The target is acylphosphatase from Propionibacterium sp. oral taxon 192.

Target sequence: MGEVRGVRVLVGGRVQGVGFRWSTLHRAEALGLTGWVRNLPDGHVEVLAHGEAAVIDAFVEWLREGPRWAQVRELRVYAVPHDPGLIGFTVR

Starting nanobody, numbered sequentially along the chain: QVQLVESGGGLVQPGGSLRLSCVDSRSNISNNNPNWYRQAPGKERELVAALTVSGRTRYADSVKGRFTISRDNAKNTVYLQMRDLKPEDTAVYYCNLIDLPTLRRLPWGQGTQVTVSS

All structures and outcomes here are computed predictions, untested by experiment.

The first design, P101->N + L103->M in the binder's CDR3 loop, is predicted to improve binding. Methionine keeps leucine's contacts with target R27, L31 and W62, though not A58, while position 101 goes from grazing target R27 to no stable contact. These contacts don't explain the gain. The design becomes the template for further substitutions.

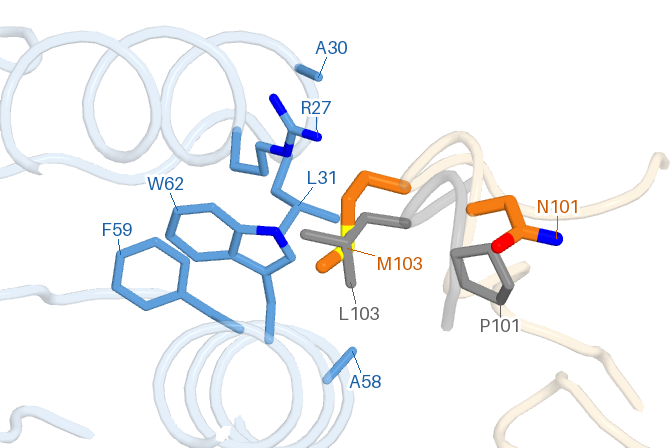
P101->N + L103->M near target R27, L31 and W62, with old side chains gray, new ones orange and target residues blue. Here and below, any dashes link polar atoms that lie close in one sampled model; the discussion ignores those that don't recur across predictions.

N33->R + M103->S is predicted to impair binding severely, leaving no reliable pose. Binder N33, in CDR1, only brushes the target, whereas M103 rests against target R27, L31 and W62. Lost hydrophobic contact or crowding by arginine could be responsible.

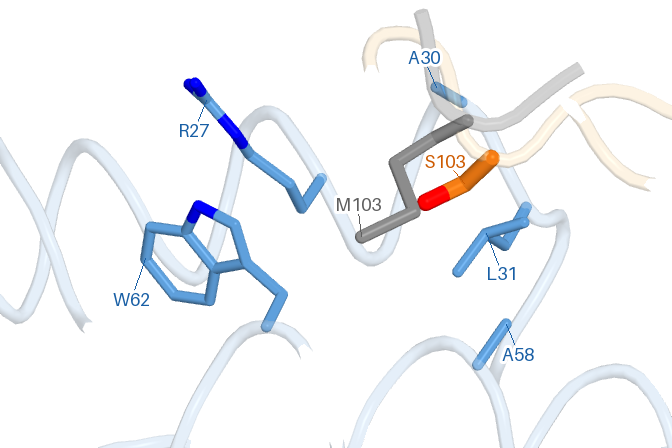
M103->S overlaid on the template's pose, near target R27, L31 and W62.

With I98->V in CDR3, the nanobody is predicted to bind much more weakly. Isoleucine lies against target A54, V55 and A58, and valine yields no convincing complex. Just one carbon is missing, which suggests a close fit matters here.

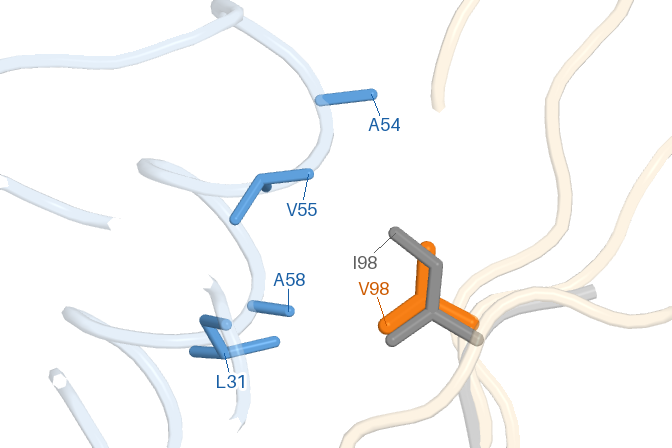
I98->V beside target L31, A54, V55 and A58.

In CDR2, T52->K + R58->E is predicted to impair binding sharply, and the pose becomes uncertain. In the template, T52 hydrogen-bonds to target E61 and R58 forms a salt bridge with target D57. Glutamate would plausibly repel that aspartate, though lysine may contribute too.

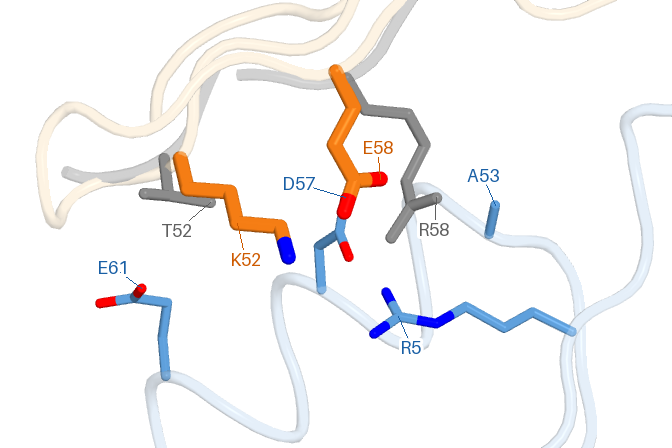
T52->K + R58->E on the template's pose, with target R5, D57 and E61.

L100->F + L106->G is predicted to improve binding greatly. Binder L100 touches target A58, while the larger phenylalanine ring reaches along the helix to E61, W62 and E65. That broader contact is a likely reason, although binder position 106, with no lasting contact before or after, could affect the shape of CDR3. Both substitutions enter the template.

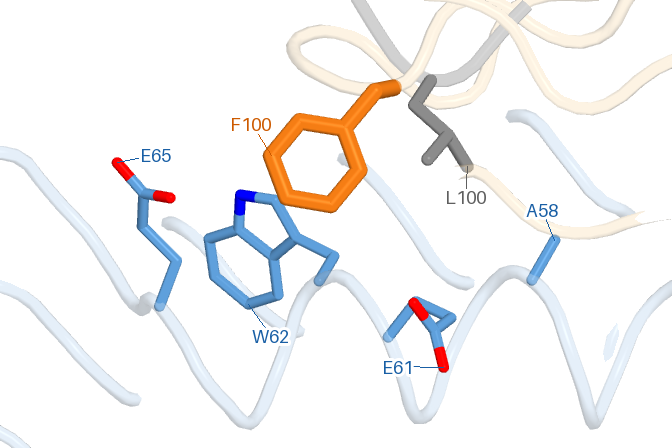
L100->F beside target A58, E61, W62 and E65.

The F100->H design is predicted to bind more tightly and becomes the template. Histidine keeps a flat ring against target E61 and W62 and adds a hydrogen bond to E65. A polar ring probably suits a site shared by a tryptophan and two glutamates.

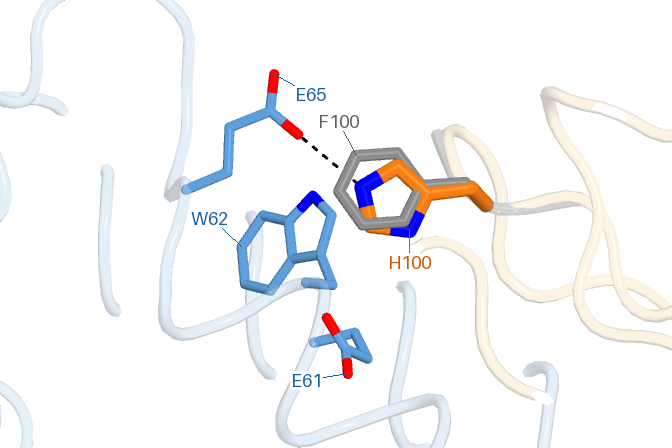
F100->H with target E61, W62 and E65.

R58->Y is predicted to impair binding badly, with no dependable pose. The binder's arginine touches target A53 and pairs with D57. Tyrosine cannot form that salt bridge, whose value seems to outweigh any repulsion from nearby target R5.

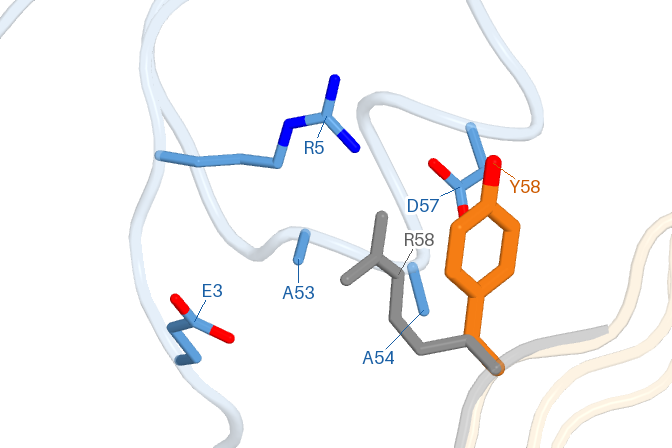
R58->Y superimposed on the template's pose, near target R5, A53 and D57.

Combining I98->M + M103->L gives a design predicted to bind far more weakly. Binder residue 98 trades target L31 for V55 while keeping A58, and residue 103 retains its neighbours and adds target F59. The contacts offer no clear explanation, and touching more residues need not mean a better fit.

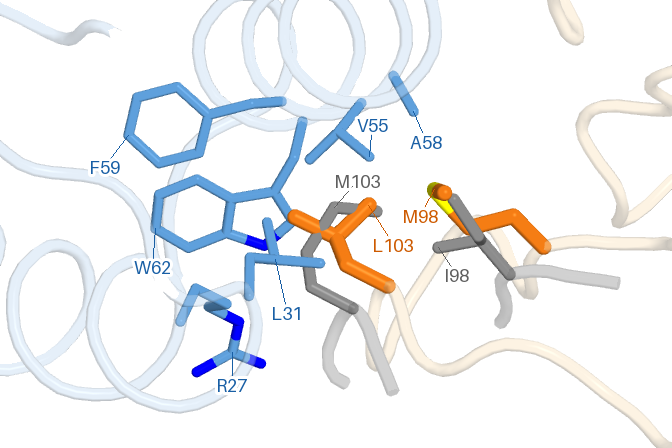
I98->M + M103->L among target L31, V55, A58, F59 and W62.

I98->W is predicted to impair binding heavily, and the nanobody cannot be placed with confidence. The template's isoleucine sits against target L31 and A58, in a space probably shaped poorly for tryptophan's double ring.

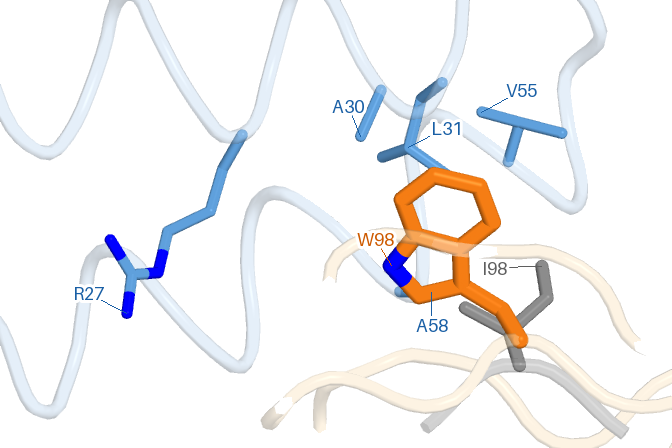
I98->W on the template's pose, beside target L31, V55 and A58.

With R56->G + T102->N, the design is predicted to bind much more weakly and has no clear pose. In the template, R56 of CDR2 pairs with target E61 but sits near the like-charged target R64, and T102 of CDR3 skims target R27 and A30. The effects of the two substitutions cannot be separated.

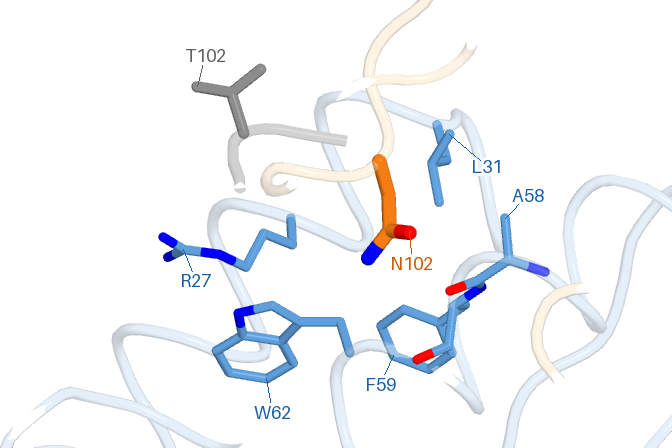
T102->N overlaid on the template's pose, with target R27, L31 and W62.

I98->Y is predicted to impair binding severely. No trustworthy complex replaces the one in which isoleucine meets target L31 and A58. Alongside valine and tryptophan, this suggests a need for isoleucine's particular size and shape.

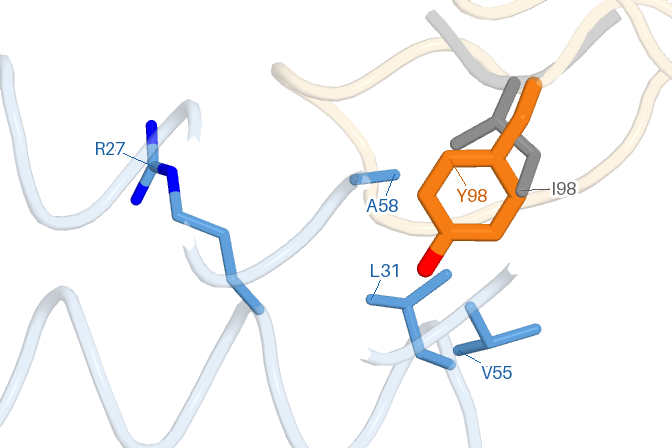
I98->Y placed on the template's pose, near target L31, V55 and A58.

The V53->P + S54->N design is predicted to bind far more weakly. Asparagine preserves serine's hydrogen bond to target E61, but proline gives up valine's contact with it, and binder T52 loses its own bond to that glutamate. Proline's rigid backbone may reshape CDR2, though its effect is not isolated.

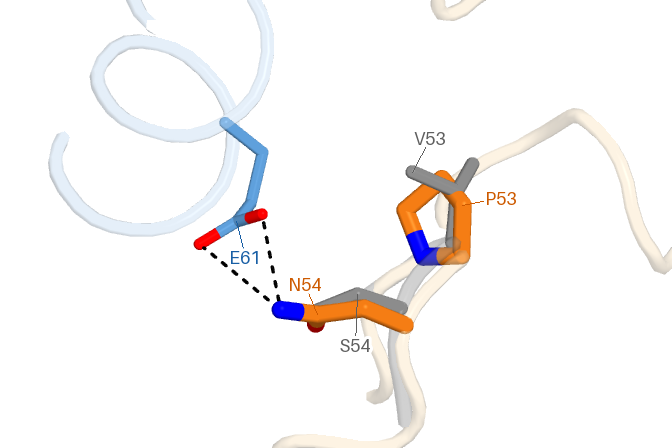
V53->P + S54->N beside target E61.

T52->F + M103->L is predicted to impair binding substantially. Phenylalanine adds contact with target A58 but cannot supply threonine's hydrogen bond to target E61. Leucine picks up target F59 and lets go of R27. Either loss could matter.

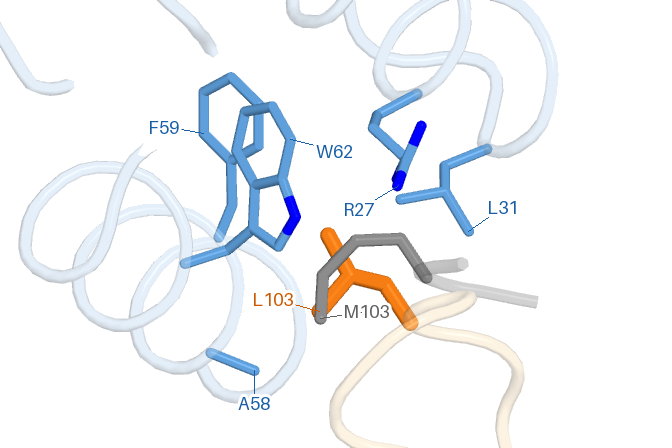
M103->L among target R27, L31, F59 and W62.

Carrying N33->D + N101->L, the nanobody is predicted to bind much more weakly, without a credible pose. In the template, N33 touches target A58, and N101 makes a backbone hydrogen bond with target R27. Aspartate would bring negative charge toward an acidic helix, a plausible cost, but leucine may share the blame.

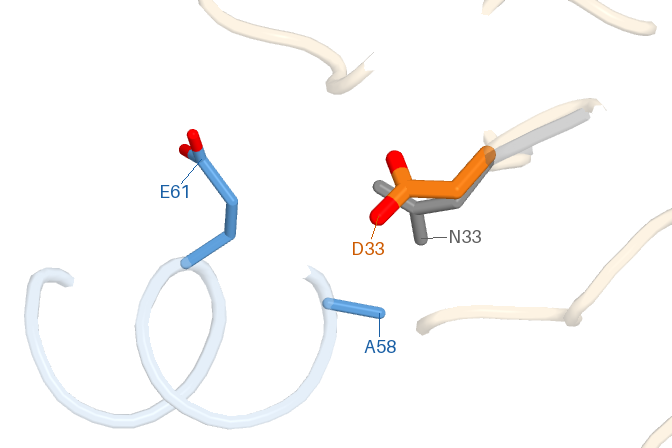
N33->D on the template's pose, near target A58 and E61.

On its own, N33->E is predicted to impair binding sharply, leaving the pose unresolved. The neutral asparagine lies against target A58, close to D57 and E61, and those acids would probably repel a glutamate.

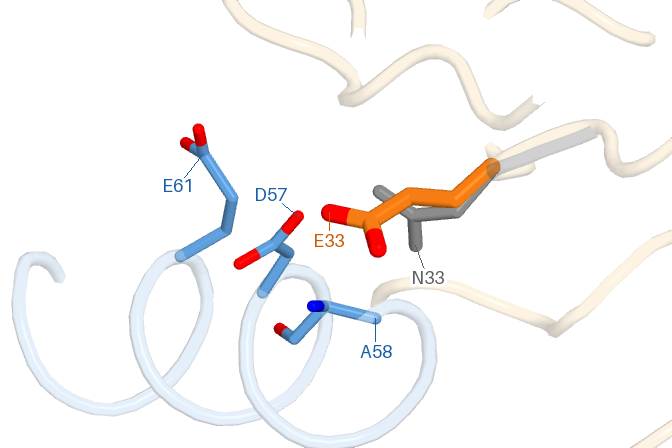
N33->E overlaid on the template's pose, with target D57, A58 and E61.

The T52->K + M103->Y design is predicted to bind far more weakly, with no settled placement on the target. Binder T52 touches target D57 and hydrogen-bonds to E61, while M103 nestles among target R27, L31, A58 and W62. Lysine's charge might seem to suit the two acids, but both replacements are larger, and either could crowd the interface.

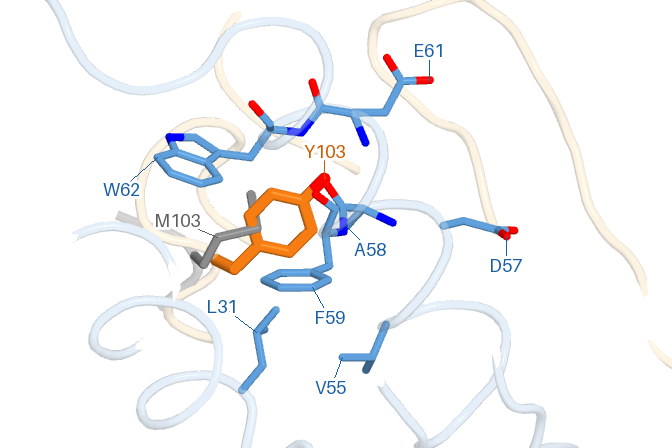
M103->Y on the template's pose, near target L31, A58 and W62.

N33->Q + R56->Q is predicted to improve binding. Binder Q33 keeps the contact with target A58 and hydrogen-bonds to the backbone of A54 and A58. Binder Q56 gives up the salt bridge to target E61, but also removes a positive charge near target R64. At 33, glutamine offers glutamate's reach without its charge, which may help, although either substitution could drive the gain. Both join the template.

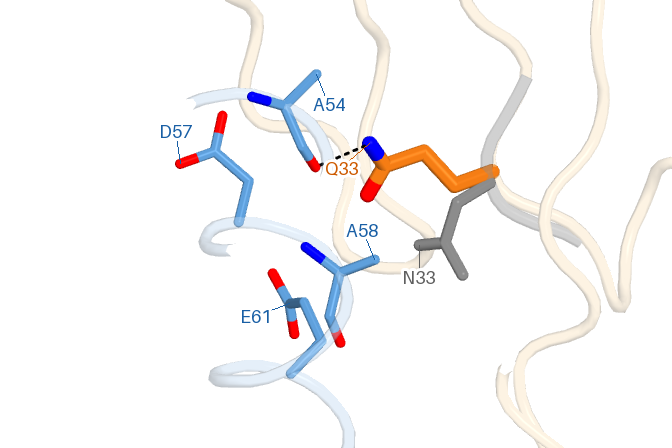
N33->Q beside target A54, D57, A58 and E61.

Q33->F + H100->F is predicted to impair binding greatly. The ring at 33 lies against target A58 and E61, and the one at 100 against E61, W62 and E65. Neither can replace the hydrogen bonds that glutamine makes to the target's backbone and histidine to E65, a likely reason for the drop.

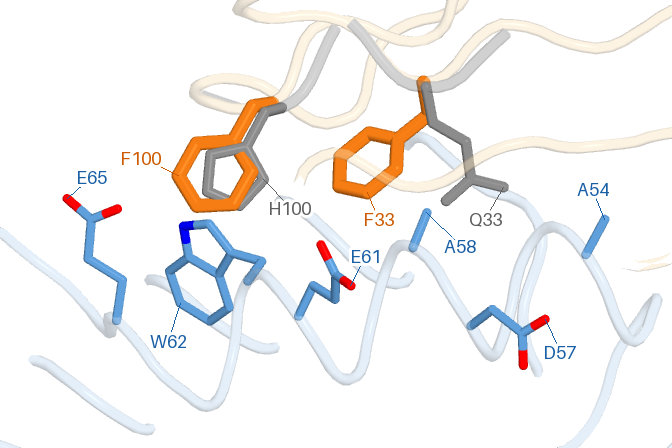
Q33->F + H100->F with target A58, E61, W62 and E65.

With R58->L + R104->K, the nanobody is predicted to bind much more weakly, and its pose is in doubt. Binder R104, in CDR3, only grazes target A30, whereas R58 supplies the salt bridge to target D57. Losing that bridge is the likelier cause, given the result with tyrosine alone at 58.

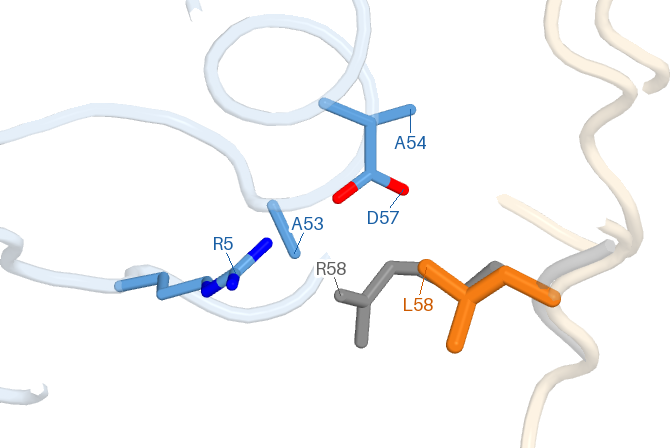
R58->L superimposed on the template's pose, near target R5, A53 and D57.

The best design overall carries N33->Q + R56->Q + L100->H + P101->N + L103->M + L106->G. It is predicted to bind far more tightly than the starting nanobody, with a confidently modelled interface.

Final sequence: QVQLVESGGGLVQPGGSLRLSCVDSRSNISNNQPNWYRQAPGKERELVAALTVSGQTRYADSVKGRFTISRDNAKNTVYLQMRDLKPEDTAVYYCNLIDHNTMRRGPWGQGTQVTVSS

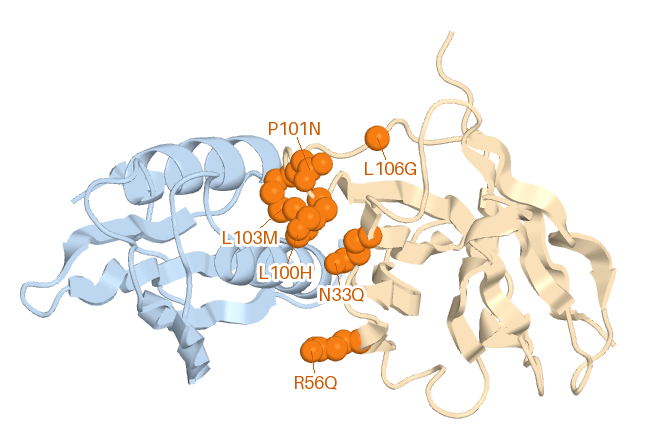
The whole final complex, with the target pale blue, the binder pale orange and the side chains that differ from the start as orange spheres.

The predictions favor a binder that fits closely over the target's hydrophobic patch at L31, V55, A58 and W62 and offers polar partners to the acids around it. In CDR3, that means isoleucine at 98 and a ring that can hydrogen-bond at 100, where histidine reaches target E65. Methionine at 103 also appears to suit the patch, though it is never changed alone.

On the polar side, the favored binder keeps arginine at 58 for target D57, small hydroxyl side chains at 52 and 54 for target E61, and a neutral amide at 33 that reaches the helix backbone. Binder Y37 and R105 engage target E52, and binder L47 touches target A54, but no substitution tests these three.

The predictions argue against a smaller or aromatic residue at binder position 98, negative charge at 33, and giving up the arginine at 58. Less directly, the paired substitutions also warn against proline at 53 and against trading hydrogen bonds for hydrophobic bulk.